The site on this Bdellovibrionota 4,5-dioxygenase poses a mixed chemical problem. A binder has to satisfy a polar pocket lined by histidines, negotiate both positive and negative charges around it, and find some purchase on exposed nonpolar side chains. The binder here is a nanobody, and both chains are numbered sequentially as shown, without an antibody numbering scheme. All the structures and effects that follow are computational predictions for the interface, not measurements.

Target sequence: MIFSSYHFHLYFSSHQMEIANALAAQIAEEFQLQVGRVWDRPVGPHPINSCQITVPYEKFESLASWLLVHRQGLDIFIHPEGEDDLVDHRDHIMWIGRSYDLKLDIFKK

Starting nanobody: EVQLVESGGGLVQAGESLRLSCAASGSTLPFDSMGWYRQPPGKQREGVAAIYYRNWTLYAESVKGRFAISKANAKNTVYLQMNSLRPEDTAVYYCKVSLGDISYWGQGTQVTVSS

Backbone model:
């Protein structure tokens, strides 16, 4: 099974807010990708500030490779857009940089 | 709490059109994305189309040029215009919306396309 799209979540602390905004804007422009809102608080399963980037399959490799060099200390949480939020956030995951404990209970019935 | 009400499904002949609607309630924030998935008989659920906060759209290859997704922000409603329907489009169609990476799913609406 090949997923058609992925989420890359830029994770950052409040003191990194300007860096995160600039990096999100750079990614949107250079990769022509949909960049979501920059959250200055935890939302959903994400334990700190974050910004979601929706990445079609065709752009996964190029963005991941670019972020290894250009993430500027932000940590990146990667998962596919599958059928099950819990599986997507617990099992089918990748990290660039530090990993975090997600608030997975929000997905349990 | 987010709730979704889907409508517009039904039985149609190949080549005809249907328009699906999904009205969302229970959120004071705009959704990050709204879209449609479908589950054909005996198969896994698959993505059909999505529209994002800044109106970017994605479509499955099998529906490009035939289906069009749109939204009405004032009504928190997403639409799927399905033209040139084929028997293989037969499926239960599910509305999905996302906010803060939490997915909310509708109950599904049956679309049946006879030859």
């Amino acid at each position: 099974m090949i997923f058609s799209s992925y989420h890359f979540h830029l994770y950052f602390s409040s003191h990194q807010m300007e860096i995160a905004n600039a990096l999100a804007a750079q990614i949107a422009e250079e990769f022509q990708l949909q960049v979501g809102r920059v959250w200055d608080r935890p939302v959903g399963p994400h334990p700190i500030n974050s910004c979601q980037i929706t990445v079609p399959y065709e752009k996964f490799e190029s963005l991941a490779s670019w972020l290894l060099v250009h993430r500027q200390g932000l940590d990146i949480f990667i998962h596919p857009e599958g059928e099950d939020d819990l599986v997507d956030h617990r099992d089918h995951i990748m990290w660039i940089g530090r990993s975090y404990d997600l608030k997975l209970d929000i997905f349990k019935k | 709490e987010v709730q979704l009400v889907e409508s517009g499904g039904g039985l149609v002949q190949a080549g005809e059109s249907l328009r699906l609607s999904c009205a969302a309630s229970g959120s004071t924030l705009p959704f990050d994305s709204m879209g449609w998935y479908r589950q054909p008989p005996g198969k896994q659920r698959e993505g059909v189309a999505a529209i994002y906060y800044r109106n970017w759209t994605l479509y499955a290859e099998s529906v490009k040029g035939r289906f069009a997704i749109s939204k009405a922000n004032a009504k928190n409603t997403v639409y799927l215009q399905m033209n040139s329907l084929r028997p293989e489009d037969t499926a239960v169609y599910y509305c999905k919306v996302s906010l803060g990476d939490i997915s909310y799913w509708g109950q599904g609406t049956q679309v049946t396309v006879s030859s």

At the outset, the nanobody's CDR3 places D101 among the target histidines and S103 against target D85. In CDR1, L29 rests on target W39 while P30 and D32 engage target R37. CDR2 lies along the surface around target Q34 and T54.

Carrying R54G, the binder is predicted to bind better than the starting design. This CDR2 arginine donated a hydrogen bond to the backbone of target V35, and glycine makes no lasting contact, so the contacts do not explain the gain. Perhaps glycine eases the loop's turn, or a positive charge near target R37 was costly. R54G becomes the current lead.

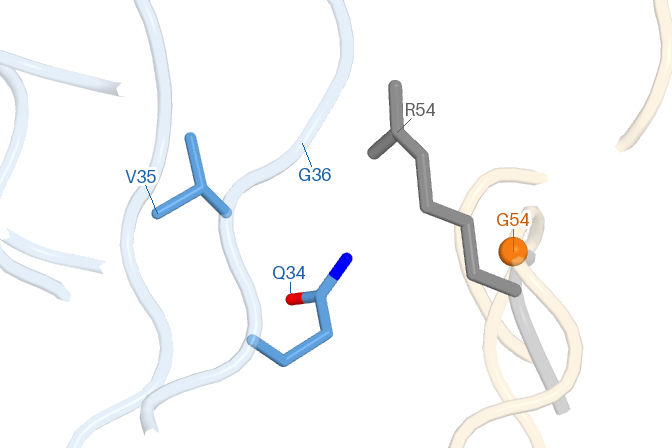
R54G beside target Q34, V35 and G36, with the old side chain in gray, the new one in orange and target residues in blue. Throughout, dashed lines are the polar contacts of just the one model drawn; the text goes by what most predictions agree on, which may be fewer bonds.

Relative to the current lead, Y53L/I102V strengthens the predicted association. Leucine at CDR2 position 53 lies against target R37, as tyrosine did. In CDR3, the shorter valine keeps target F107 but gives up G44 and I106. Elsewhere, binder L58 reaches target P56 and binder W105 reaches target E83, although D101 loses some packing. Smaller side chains may let the nanobody settle differently, but neither mutation can take the credit alone. Both are carried forward.

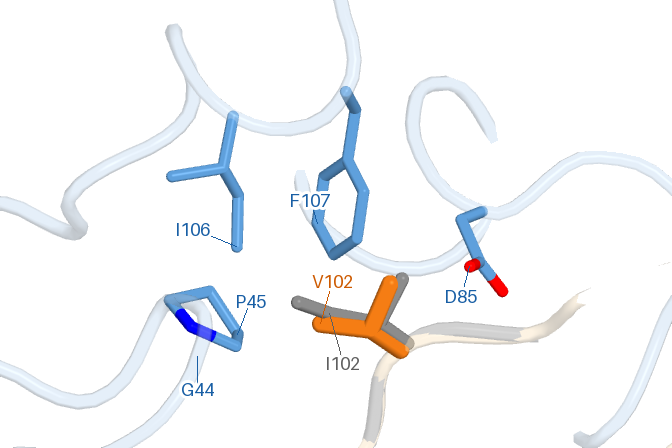
I102V with target G44, P45, D85, I106 and F107.

The D32Y/D101V/S103R variant shows far poorer predicted binding, and no reliable pose emerges. The mutations remove the carboxylate paired with target R37, the carboxylate in the histidine pocket and the hydroxyl bonded to target D85. Valine cannot replace those histidine hydrogen bonds, though the blame cannot be apportioned.

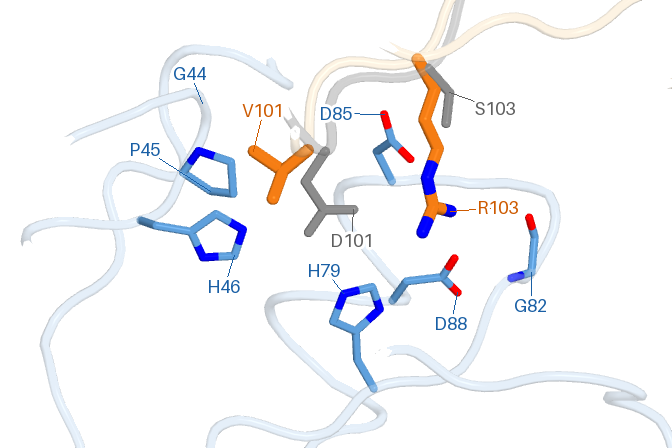
D101V and S103R, laid onto the earlier design's pose, near target H46, H79 and D85.

With L53F/W56F/V102I, the binder is impaired in modelled binding. F53 still lies on target R37, and I102 recovers target G44 and I106. In CDR2, however, W56 spanned target Q34, T54 and P56, whereas phenylalanine reaches only Q34. The hydrogen bond from binder Y52 to target E81 also goes, as does the packing of L58 on target P56. The extra CDR3 contact apparently cannot offset a looser CDR2.

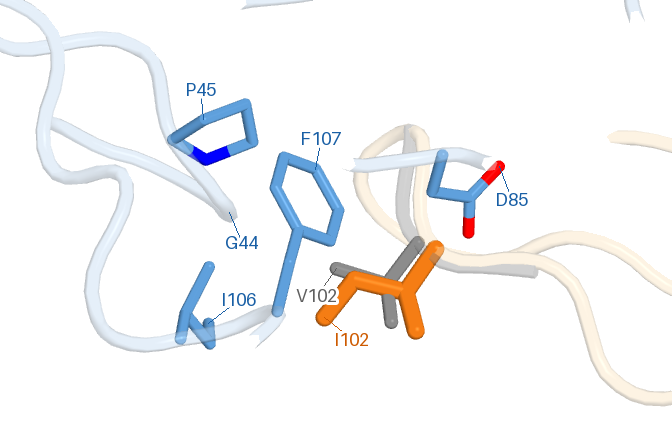
V102I with target G44, I106 and F107.

Against the current lead, Y52P/G100S/V102T greatly weakens the predicted association, leaving no dependable pose. Proline removes a CDR2 ring that covered target Q34 and T54 and hydrogen bonded to E81, and it also constrains the backbone. Serine adds a hydroxyl where glycine skimmed the target's V43 loop, and threonine makes the contact with target F107 more polar. Any of these could contribute.

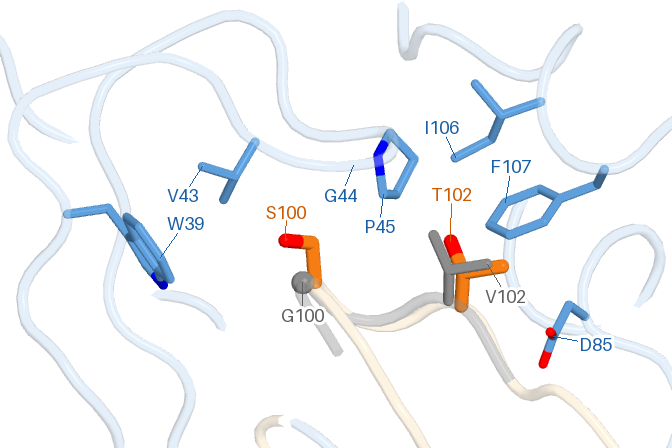
G100S and V102T near target W39, V43 and F107.

The W56I/S103N variant is predicted to bind more poorly. Isoleucine only grazes target Q34, where the indole covered a broad patch. Asparagine still hydrogen bonds to target D85, but the bond from the binder's backbone disappears. Binder L99 picks up target W39, while Y52 and L58 again lose their links to target E81 and P56, a recurrence suggesting that tryptophan helps seat CDR2.

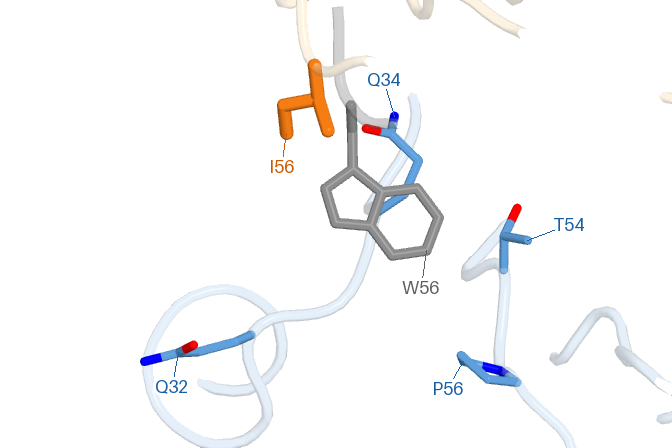
W56I with target Q32, Q34, T54 and P56.

Carrying N55D/T57P/G100A, the binder improves in predicted binding. Positions 55 and 57 make no sustained target contact before or after, while the new methyl group at 100 packs against target V43. W56 trades target T54 for Q32 and L33, and Y52 adds packing on target E81. Binder K96 loses its salt bridge to E81, and V102 leaves target F107. Alanine may fill a small gap and proline may stiffen CDR2, but their effects are not separated. This candidate becomes the current lead.

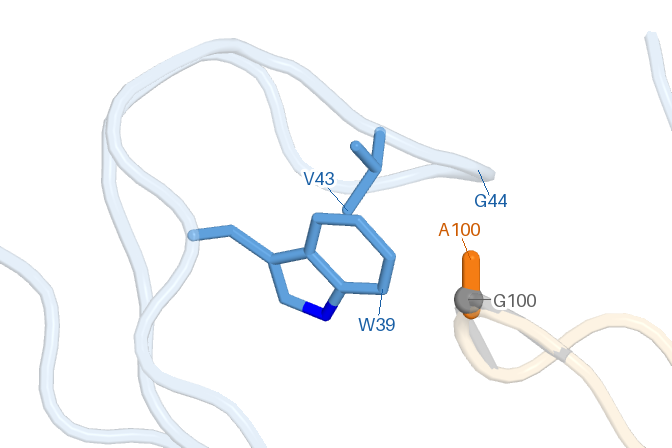
G100A with target W39, V43 and G44.

Compared with that lead, D32Q/L58V/L99E sharply weakens the computed association. Glutamine abandons the salt bridge to target R37 and turns to target Q34 and Q52. E99 forms its own salt bridge with R37, which leucine only brushed, while V58 no longer reaches target P56. Supplying the charge from CDR3 does not rescue this combination, perhaps because its placement matters.

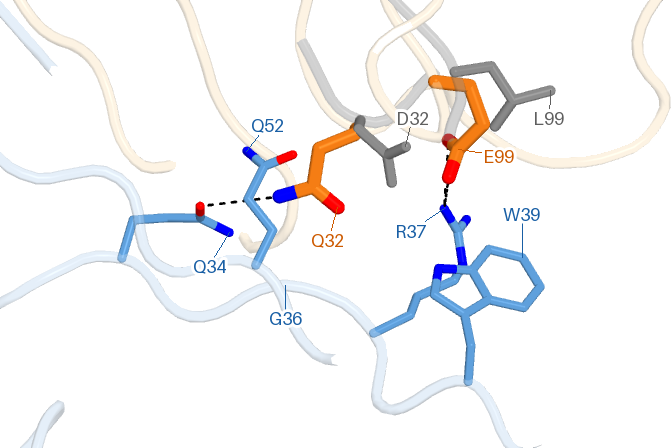
D32Q and L99E with target Q34, R37 and Q52.

The L29I/Y52W variant shows much poorer modelled binding. Isoleucine scarcely meets target W39, on which leucine packed. Tryptophan retains target Q34 and T54 but loses both the packing and the hydrogen bond that tyrosine made with E81. Binder K96 regains target E81, yet L53, L58 and W105 all lose contacts. Both positions may depend on shape more than on hydrophobicity.

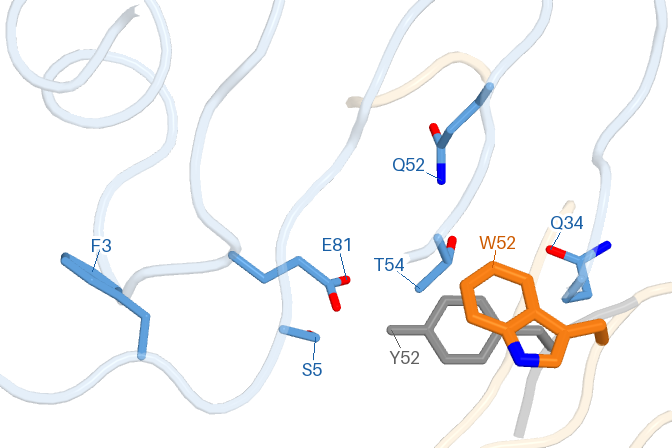
Y52W with target Q34, T54 and E81.

With Y59L/A100P/S103T, predicted binding is severely impaired and the pose shifts. Position 59 stays off the target. Proline at 100 adds target W39 to the V43 contact, but threonine at 103 loses hold of target D85. In CDR1, the P30 backbone bond and D32 salt bridge to target R37 give way to other contacts. A reshaped CDR3 may be displacing the whole nanobody.

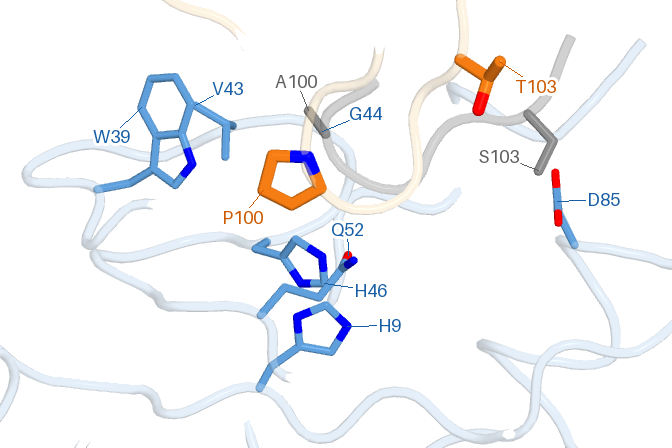
A100P and S103T near target W39, V43 and D85.

Relative to the current lead, P30D/L99E/D101T greatly weakens the predicted association, and no credible pose is found. The mutations put new acids at two positions beside target R37 and remove the one that hydrogen bonds to target H7, H9, H46, H79 and H89. Losing that aspartate is the obvious suspect, although crowding negative charges near binder D32 could also matter.

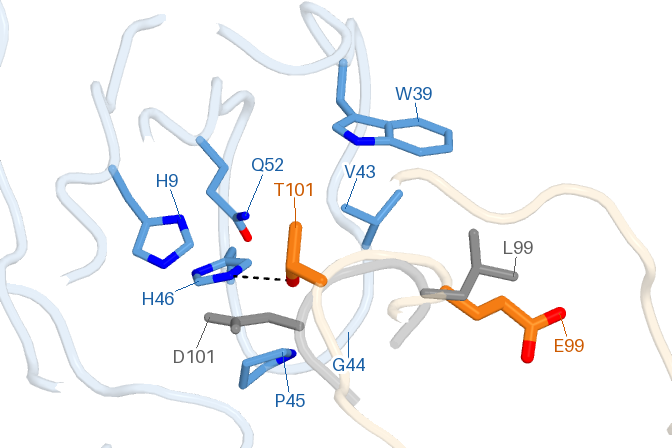
D101T and L99E near target H9, W39 and H46.

The D101E variant shows poorer predicted binding. Glutamate preserves the charge and the hydrogen bonds to target H7, H79 and H89, but loses those to H9 and H46, against which it now only packs. With a single mutation the inference is cleaner: an extra methylene seems to carry the carboxylate away from its best position among the histidines.

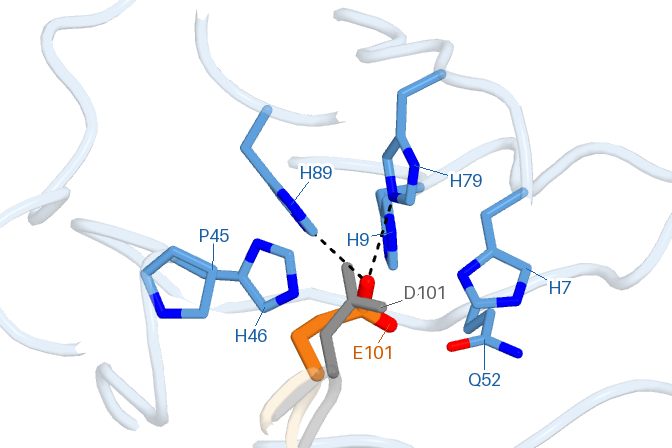
D101E with target H7, H9, H46, H79 and H89.

Carrying Y52F/L53F/D101E, the binder is heavily impaired in predicted binding, with no trustworthy pose. Since D101E alone does less harm, the CDR2 mutations probably add to the damage. Phenylalanine at 52 lacks the hydroxyl for target E81, and at 53 it brings a bulkier group to target R37.

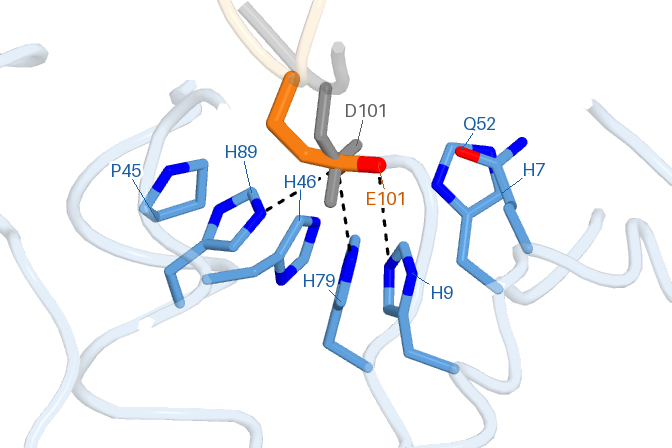
D101E in this candidate, near target H7, H9, H46, H79 and H89.

Against the current lead, P30I leaves the modelled association essentially unaltered. Position 30 hydrogen bonds to target R37 through its backbone, and isoleucine does so just as proline did, which probably explains the tolerance. The lead keeps its proline.

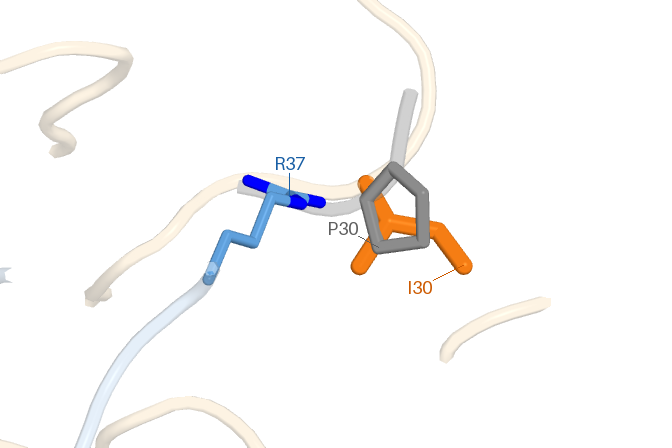
P30I beside target R37.

The Y59H variant shows practically unchanged predicted binding. Neither ring makes a persistent target contact from this edge of CDR2, so there is little to gain or lose. Tyrosine stays.

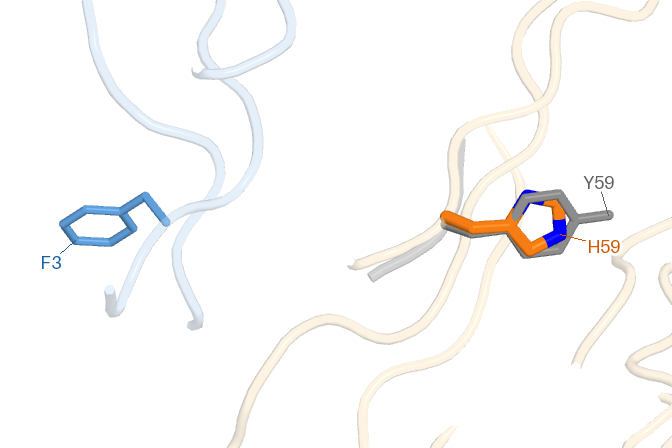
Y59H with target F3.

With P57T/A100H, the binder is strongly impaired in computed binding. Position 57 remains out of contact. Histidine at 100 touches target W39 as well as V43, and V102 gains target I106, but P30 and D32 lose their polar bonds to target R37 and Y52 loses its packing on E81. The proline at 100 came with the same CDR1 losses, suggesting that bulk here pries that loop away, though neither mutation is tested alone.

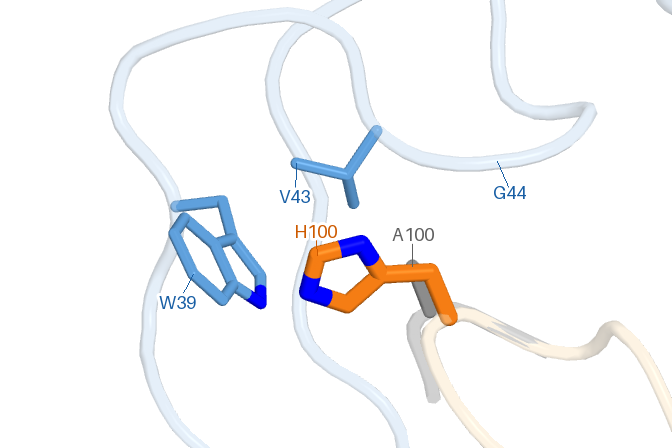
A100H with target W39, V43 and G44.

Relative to the current lead, S103V greatly weakens the predicted association. Valine keeps the backbone hydrogen bond to target D85, but sets a nonpolar branch against the carboxylate where serine offered a hydroxyl. D101 also loses its hydrogen bond to target H46, and Y52 and L58 lose packing. As threonine and asparagine also failed to reproduce serine's bonding, the position seems to need a side chain that is both small and polar.

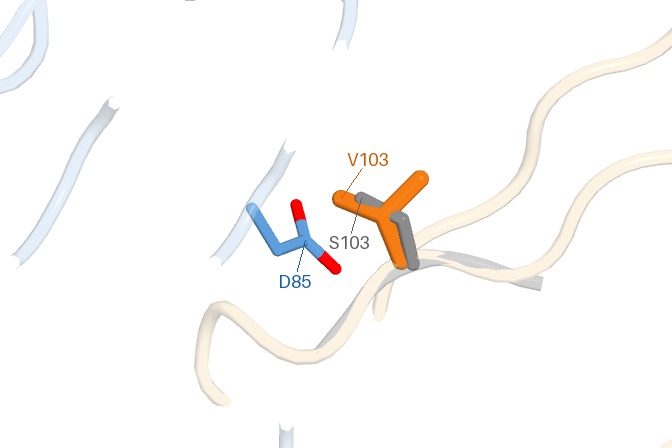
S103V beside target D85.

The L29K/W56Y/L99W variant is expected to bind more poorly. Lysine leaves target W39, and the new tryptophan at 99 packs there instead. Y56 keeps target Q34 and hydrogen bonds to the backbone of target Q32, but gives up packing on Q32 and L33. Binder V102 regains target F107 while L58 loses P56. The new contacts apparently do not repay the lost nonpolar surface.

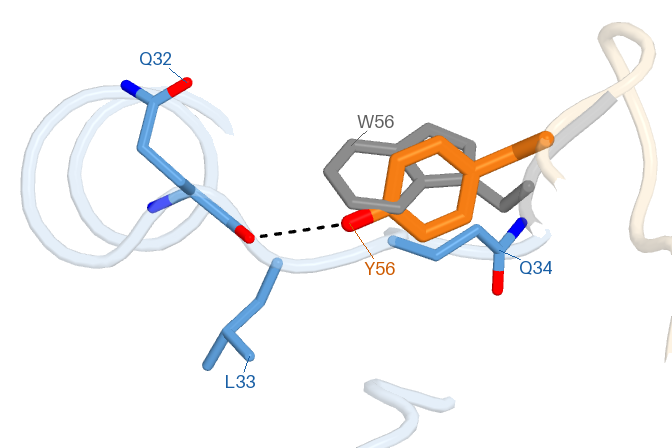
W56Y with target Q32, L33 and Q34.

Carrying D32G, the binder is markedly impaired in predicted binding. The salt bridge to target R37 vanishes, and with it the P30 backbone bond and L53 packing on that arginine. Gains by V102 on target I106 and F107 do not compensate. The aspartate probably holds R37 where its other partners can use it.

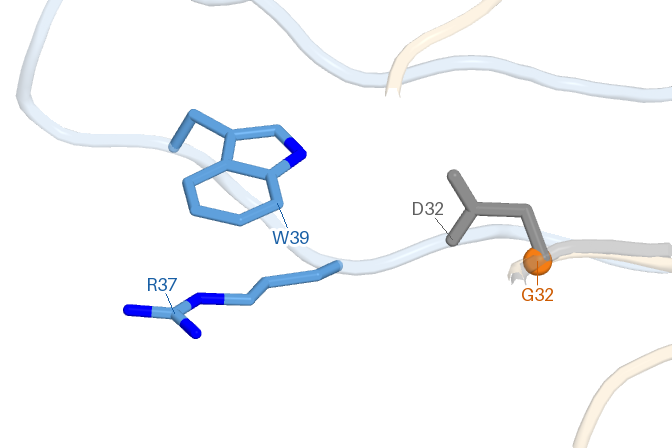
D32G near target R37 and W39.

The best design overall is therefore R54G/Y53L/I102V/N55D/T57P/G100A, with a confidently modelled interface and far better predicted binding than the starting nanobody.

Final nanobody: EVQLVESGGGLVQAGESLRLSCAASGSTLPFDSMGWYRQPPGKQREGVAAIYLGDWPLYAESVKGRFAISKANAKNTVYLQMNSLRPEDTAVYYCKVSLADVSYWGQGTQVTVSS

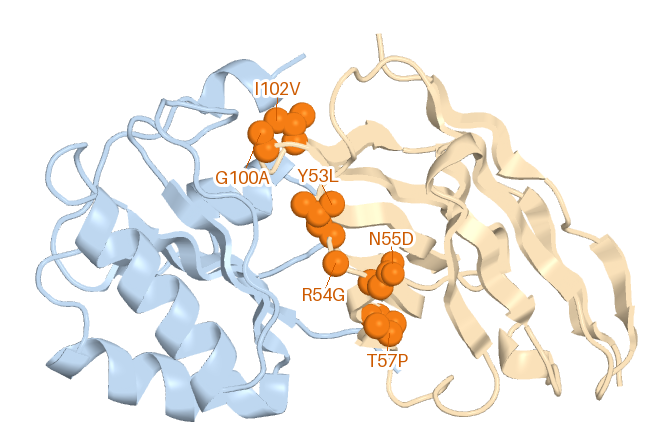
The whole final complex, with the target pale blue, the binder pale orange and side chains that differ from the start shown as orange spheres.

What the predictions favor for this target is precisely placed polar groups: aspartate at binder position 101 for the histidine pocket, aspartate at 32 for target R37, and serine at 103 for target D85. Single mutations support each of these. On less direct evidence, they favor leucine at 29 on target W39, tyrosine at 52 for target E81, leucine at 53 on R37, tryptophan at 56 across target Q32 to Q34, and leucine at 58 on target P56. The binder's framework contributes too, with Y37 bonding to the backbone of target E81 and G82, and R45 and W105 meeting target E83, although binder E61 remains close to the like charge of target E58.

The predictions also favor glycine over arginine at 54 and, tentatively, a side chain as small as alanine at 100, while positions 30 and 59 allow some latitude. They argue against lengthening or removing the key aspartates, replacing the serine hydroxyl with a nonpolar group, shrinking the tryptophan at 56, and adding CDR3 packing at the expense of the grip on R37.